# Mutating a nanobody against a Burkholderia fimbrial-type adhesion domain-containing protein

Target sequence: MGTVSAGDFEGVDTKTTPKDFKIMLKNCPGGMNSIKYQLDPTTPIKDKSNSVITLQAGGATGVGLQLMDNSGSAVPLQEAIPVSDYHGSGGNFTIPLKAAYYQTDSKITGGAANAAVDFTMTYE

Starting nanobody (both chains numbered sequentially): QVQLQESGGGLVQPGGSLRLSCAASGSISDDYNLGWYRQPPGKQREWVATIDSVGLLLYADSVKGRFAISRDNAKNTVYLQMNDLKPEDTAVYYCNAWNDDDESWGQGTQVTVSS

Predicted structure:
């Protein structure tokens, strides 16, 4: 489980070093016009334009979690996003993403730092 | 290379609960992502849930609100708490650990949901 301390941050609107992760999509169908994914946080969105979500209750405060694409740009939340490598052939696909802790308030209390996101696929 | 072993599978009635464990043979460092996959009878393996190296928890739509993934790095273990189980959840469940350098799979544990 993730944790943060106040000393990990350098001011409001700063973030920790982004960490890579990926979602491995297995056995996707061929013959579709598109395959899309959508990220739906289970906690409130703190800053939708920067894709910063609040952490699960009972832990750290003054910090959120930023979701980013592989380029480091904020990945849209609550919106369907095309799997760019899909061109009609079925198989396995990887969605490369990044996450970082993001300081949202000038005061931070440290503690547990986790956020849950529901991941939905659509096939058209 | 980390070696993984699942446990906690079994036979359970619909609506019941099980907790799966996946023990790692080495230290699960902070840069490992951990996940659960499942293979229903006669079907291909499908993704269930991931806990990334930062603290992000991701769930497939079919299990949202029912399953919870967690990790205990001190015990080198990842868990999948499965609640409100349905016959469709019947599968062999596999844990998976990966980072930039390494990827490992467990051998699987059978979960059967049947009245």
């Amino acid at each position: 489980m993730g944790t943060v301390s106040a000393g990990d941050f350098e001011g409001v609107d700063t973030k920790t070093t982004p960490k890579d992760f990926k979602i491995m999509l297995k056995n996707c169908p061929g013959g579709m016009n598109s395959i899309k994914y959508q990220l739906d946080p289970t906690t409130p969105i703190k800053d939708k334009s920067n894709s910063v979500i609040t952490l699960q209750a009972g832990g750290a405060t003054g910090v959120g979690l930023q979701l980013m694409d592989n380029s480091g740009s904020a990945v849209p939340l609550q919106e369907a996003i095309p799997v760019s490598d899909y061109h009609g052939s079925g198989g396995n696909f990887t969605i490369p993403l990044k996450a970082a802790y993001y300081q949202t308030d000038s005061k931070i209390t440290g503690g547990a730092a986790n956020a849950a996101v529901d991941f939905t696929m659509t096939y058209e | 290379q980390v070696q993984l072993q699942e446990s906690g599978g079994g036979l359970v009635q619909p609506g019941g609960s099980l907790r799966l464990s996946c023990a790692a043979s080495g230290s699960i460092s902070d840069d490992y992502n951990l996940g659960w996959y499942r293979q229903p009878p006669g079907k291909q393996r499908e993704w269930v849930a991931t806990i990334d190296s930062v603290g992000l928890l991701l769930y497939a739509d079919s299990v949202k609100g029912r399953f919870a993934i967690s990790r205990d790095n001190a015990k080198n273990t990842v868990y999948l708490q499965m609640n409100d189980l349905k016959p469709e959840d019947t599968a062999v469940y596999y844990c998976n650990a990966w980072n930039d350098d390494d990827e490992s799979w467990g051998q699987g544990t059978q979960v059967t949901v049947s009245s």

All structures here were modeled, so every effect on binding is a prediction rather than a measurement.

## The CDR2 strand

The first step was V54H+Y59H, in the binder's CDR2. Val54 had touched target Lys19, Ala99 and Tyr101, while Tyr59 formed backbone hydrogen bonds with target Val117 and Phe119. After these mutations, the binder was predicted to bind far more loosely, and the starting design remained the running best. No reliable pose emerged; a polar ring may have fitted poorly in valine's place.

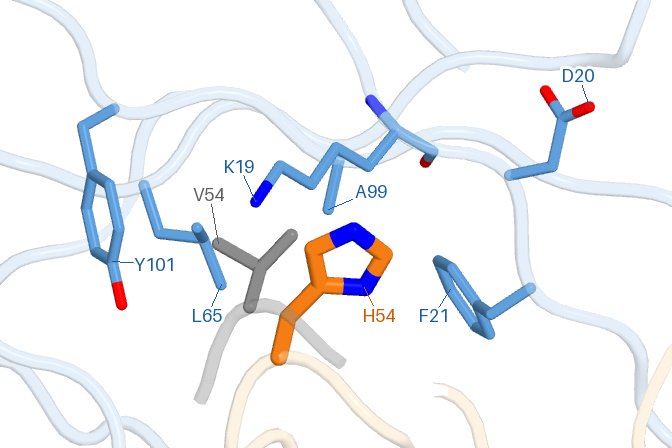
V54H near target Lys19, Ala99 and Tyr101, with the old side chain gray, the new one orange and target residues blue. The close-ups each come from a single predicted structure, whose polar contacts are dashed; the text counts only contacts that most of the models share.

L58D+Y59F changed Tyr59 again, along with Leu58, which had rested on target Phe21, Ile23 and Val117. Judged against the running best, the pair conferred greatly diminished predicted binding. The model could not place the binder confidently. Burying a carboxylate among hydrophobic residues is costly, a plausible cause.

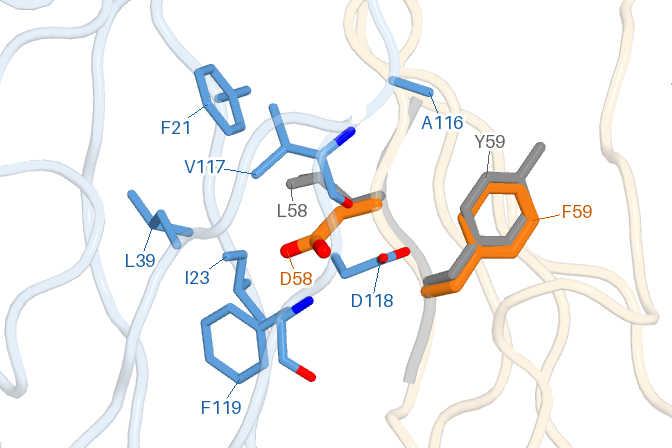
L58D+Y59F overlaid on the earlier pose, near target Phe21, Ile23 and Val117.

V54Y+L56Y replaced Val54 and Leu56, the latter nestled among target Phe21, Leu65, Leu67 and Val117. Compared with the running best, the variant was predicted to bind far more weakly. Its pose was uncertain, perhaps because two large rings crowded spaces suited to smaller aliphatic groups.

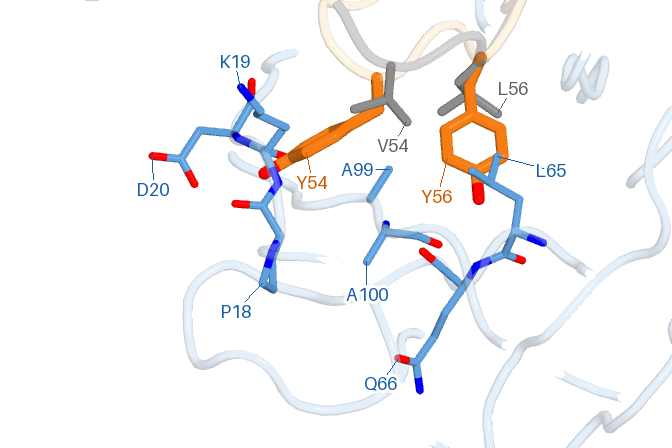
V54Y+L56Y overlaid on the earlier pose, near target Lys19, Leu65 and Ala99.

G55L+L57F altered two residues that hydrogen-bonded through their backbones to target Ala115. Leu57 also bonded to target Val117 and lay against Ala115 and Ala116. After the change, the binder was predicted to bind more loosely. No dependable pose was found. Glycine allows backbone angles that other residues resist, so its loss may have strained the CDR2 turn.

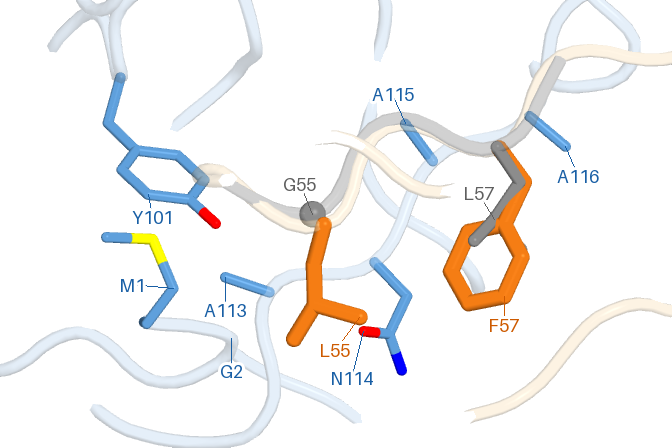
G55L+L57F near target Asn114, Ala115 and Ala116.

L56Y+Y59L revisited Leu56, in its hydrophobic pocket, and Tyr59, paired with the target's strand. Against the running best, it conferred much poorer predicted binding, and the starting design stayed in place. The pose was again unresolved. Both Tyr56 variants had fared badly, consistent with crowding, although each carried a second mutation.

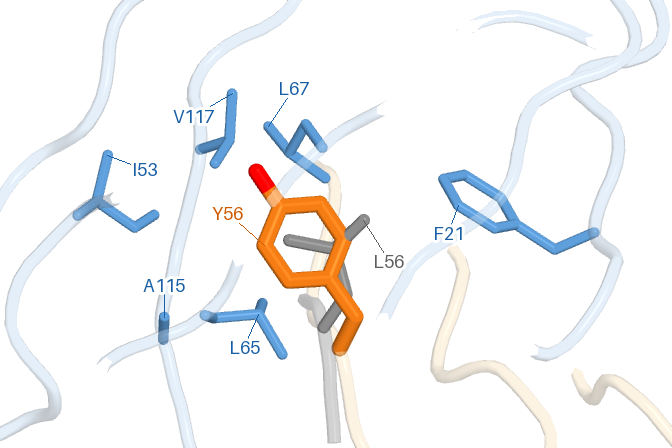
L56Y overlaid on the earlier pose, near target Phe21, Leu65 and Leu67.

## Positions 57 and 58, with CDR1

L57M+L58Y replaced the leucines lying on target Ala115 and Ala116 and on target Phe21, Ile23 and Val117, respectively. The variant was predicted to bind tighter than the running best and took its place. Met57 kept the backbone bonds and touched target Asn114 and Ala116, while Tyr58 met target Ile23 and Phe119. Elsewhere, the binder's framework lost contact with target Asn27. Flexible methionine may have followed the surface better, but the two contributions could not be separated.

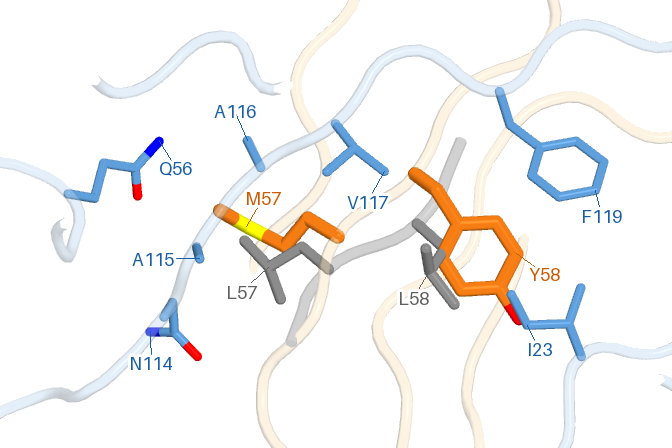
L57M+L58Y near target Ile23, Asn114, Ala116 and Phe119.

Y32F+Y58R changed Tyr32 in CDR1, which had no lasting target contact, and Tyr58, beside target Ile23 and Phe119. After these mutations, the binder was expected to bind far tighter, and both were carried forward. Phe32 still made no stable contact, whereas Arg58 added target Val117 to tyrosine's partners. Arginine's long aliphatic stem may have covered the patch while leaving its charge exposed, though an indirect effect of Phe32 remained possible.

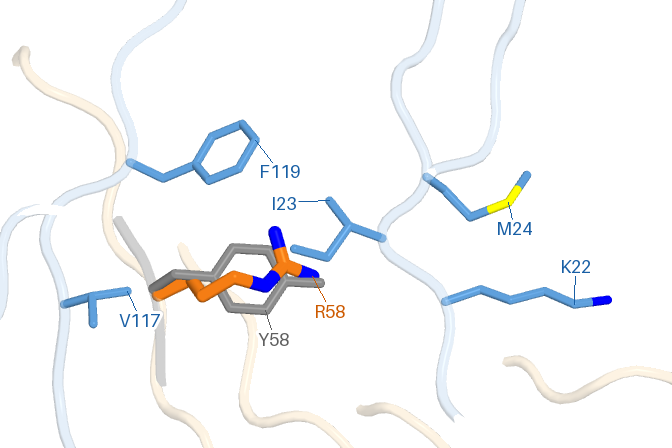
Y58R near target Ile23, Val117 and Phe119.

M57L+R58M removed Met57 from target Asn114 and Ala116, and Arg58 from target Ile23, Val117 and Phe119. Judged against the running best, it conferred sharply diminished predicted binding. Leu57 retained the backbone bonds but missed Asn114, and Met58 added target Phe21. A salt bridge between binder Asp100 and target Lys22 also disappeared. These losses may have outweighed the added packing.

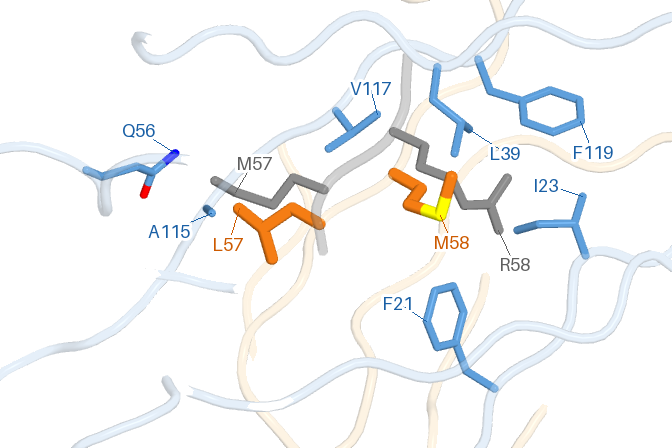
M57L+R58M near target Phe21, Ile23, Ala115 and Val117.

D30G+R58Y changed CDR1's Asp30, which only grazed target Met1, and Arg58 on its hydrophobic patch. The variant was expected to bind far more weakly than the running best. Gly30 brushed target Lys19, and Tyr58 again lacked the contact with target Val117. With Phe32 still present, this suggested that arginine suited position 58 better than tyrosine, although glycine might also have loosened CDR1.

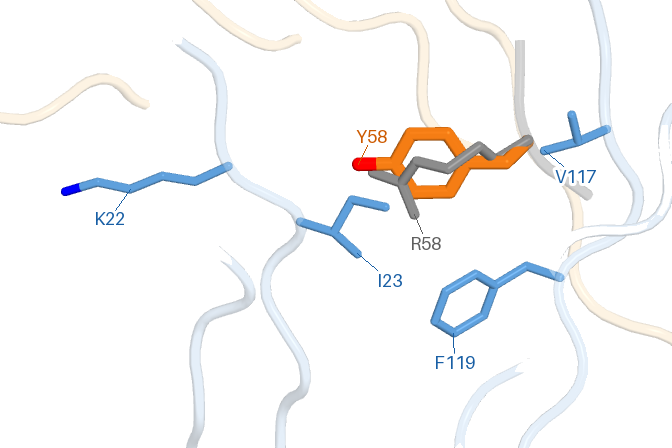
R58Y near target Ile23, Val117 and Phe119.

M57L+R58L restored the original leucines in place of Met57, beside target Asn114, and Arg58, beside target Phe119. After this reversion, the binder was predicted to bind far more loosely, so the Met57 and Arg58 design remained the running best. The leucines recovered their initial contacts but reached neither Asn114 nor Phe119, and either loss could have mattered.

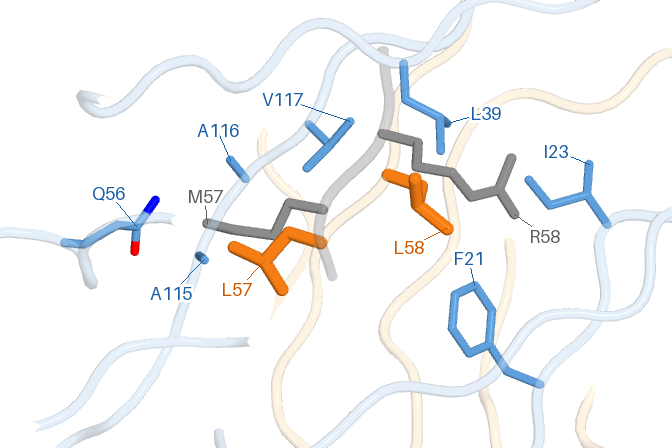
M57L+R58L near target Phe21, Ile23, Ala116 and Val117.

## The CDR2 turn and CDR3

G55V+Y59G altered both ends of the backbone pairing: Gly55 with target Ala115, and Tyr59 with target Val117 and Phe119. Relative to the running best, it conferred greatly reduced predicted binding. No credible pose resulted. Valine may have strained the turn, while glycine, a poor strand former, may have weakened the pairing.

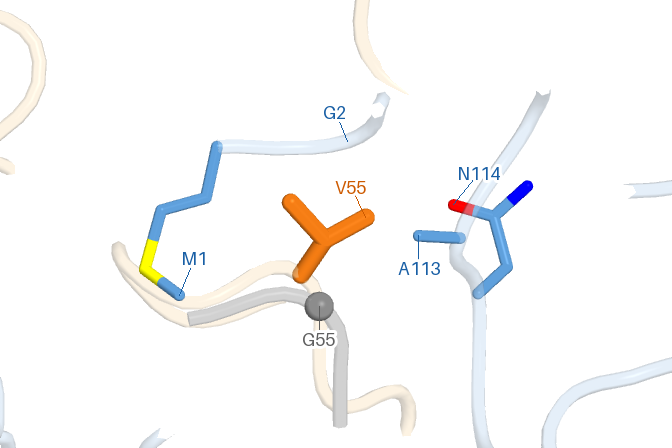
G55V near target Met1, Gly2, Ala113 and Asn114.

G55S+D100L replaced the same glycine and CDR3's Asp100, the salt-bridge partner of target Lys22. The variant was predicted to bind far more weakly than the running best. Its placement was uncertain. Leucine could not pair with lysine's charge, and even a small serine may have disturbed the turn.

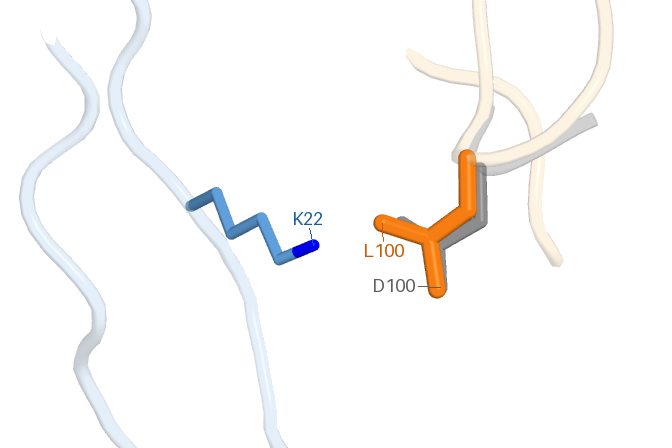
D100L overlaid on the earlier pose, near target Lys22.

D52R+E103Y changed CDR2's Asp52, against target Phe21, and CDR3's Glu103, which formed a salt bridge with target Lys26. After these mutations, the binder was expected to bind much more loosely. The model settled on no firm pose. Removing two acids and adding a base may have been unfavorable near the target's lysines.

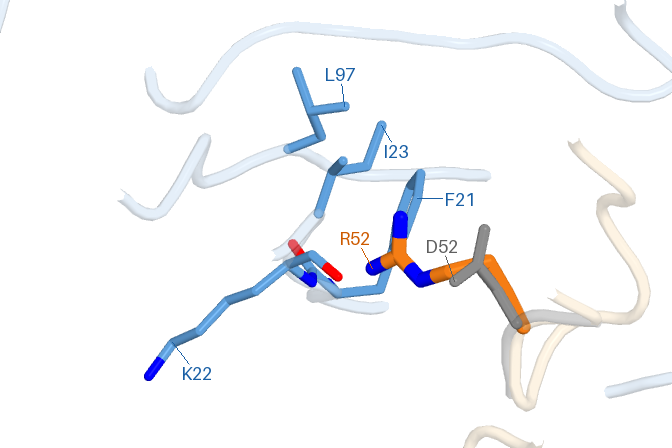
D52R overlaid on the earlier pose, near target Phe21, Lys22 and Ile23.

## The surface around target Phe21

D52T+M57L replaced Asp52, on target Phe21, and Met57, on target Asn114 and Ala116. Judged against the running best, it conferred far poorer predicted binding and was dropped. Without a reliable pose, contacts offered no explanation. Every variant that restored Leu57 had fared badly, however, hinting that methionine mattered.

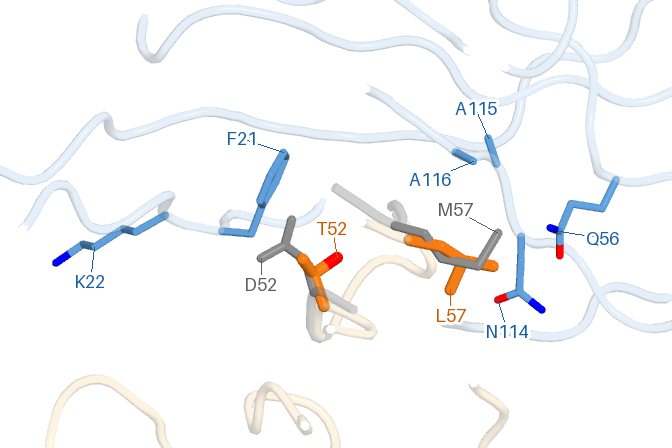
D52T+M57L near target Phe21, Asn114 and Ala116.

D52Y+R58L changed Asp52, beside target Phe21, and Arg58, across target Ile23, Val117 and Phe119. The variant was predicted to bind tighter and became the running best. Tyr52 and Leu58 kept those same partners, and Met57 gained target Ala115, although the Asp100 salt bridge to target Lys22 was lost. An aromatic ring plausibly suited Phe21 better than a carboxylate did. Leu58 had also appeared in a much poorer variant, so its value seemed to depend on its neighbors.

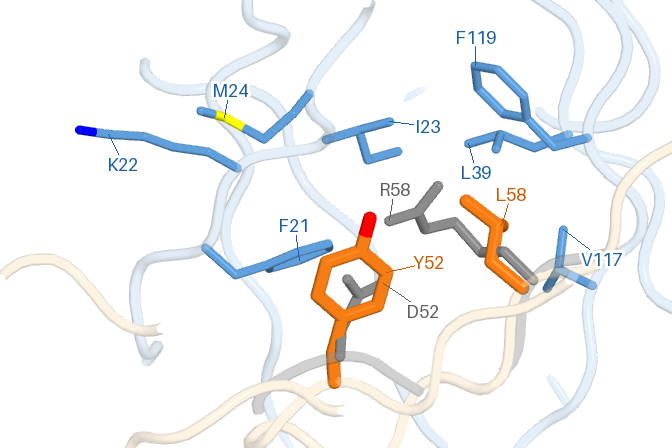
D52Y+R58L near target Phe21, Ile23, Val117 and Phe119.

Y52Q+L56F replaced Tyr52, on target Phe21, and Leu56, now touching target Phe21, Leu65 and Val117. After the change, the binder was predicted to bind far more loosely. Gln52 still met Phe21 and Phe56 added target Leu67, but Met57 lost target Asn114. Glutamine may have offered too little hydrophobic surface, or phenylalanine may have displaced the strand.

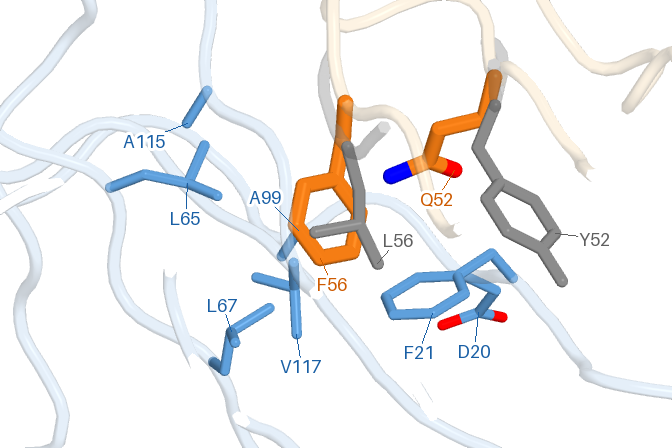
Y52Q+L56F near target Phe21, Leu65, Leu67 and Val117.

L56A+D100G trimmed Leu56 in that pocket and Asp100, by then only just reaching target Lys22. Against the running best, it conferred greatly diminished predicted binding. Ala56 merely skimmed target Leu65 and Ala115, and Gly100 made no lasting contact. Although binder Glu103 regained its salt bridge to target Lys26, the underfilled pocket probably cost more.

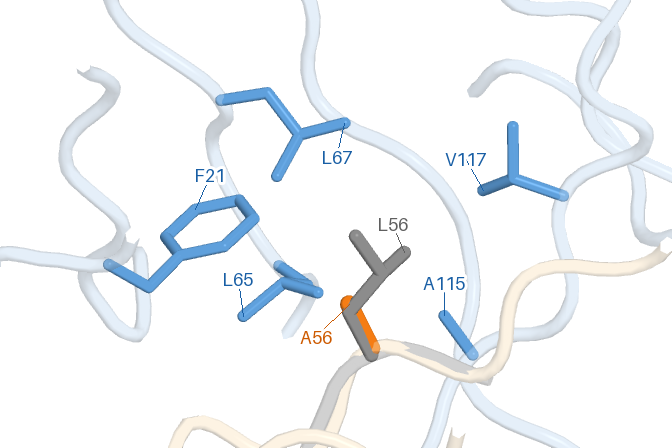
L56A near target Phe21, Leu65 and Val117.

## The complete interface

The best design overall came from the D52Y+R58L step. It differed from the start by Y32F+D52Y+L57M and was predicted to bind far better, with a confidently modeled interface.

Final nanobody: QVQLQESGGGLVQPGGSLRLSCAASGSISDDFNLGWYRQPPGKQREWVATIYSVGLMLYADSVKGRFAISRDNAKNTVYLQMNDLKPEDTAVYYCNAWNDDDESWGQGTQVTVSS

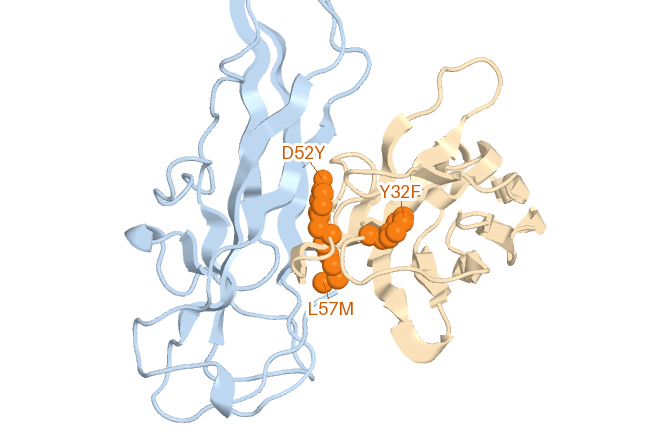
The final complex, with the target pale blue, the binder pale orange and side chains that differ from the start as orange spheres.

The predictions favored a binder whose CDR2 paired with the target as an extra strand, with Gly55, Met57 and Tyr59 making backbone hydrogen bonds to target Ala115, Val117 and Phe119. Framework Trp47 and Lys64 flanked it, touching target Phe119 and Asp118.

Among binder side chains, they favored an aromatic ring at 52 against target Phe21, compact valine at 54 near target Ala99, and leucine at 56 in the pocket of target Phe21, Leu65 and Val117. Position 57 did best with methionine reaching target Asn114. Position 58 suited a side chain able to cover target Ile23, Val117 and Phe119, either arginine or, alongside Tyr52 and Met57, leucine.

The predictions disfavored replacing Gly55 or Tyr59, placing rings at 54 or 56, shrinking Leu56, burying an acid at 58 and removing the CDR3 acids. Because every step paired two mutations, these preferences for single positions remained inferences.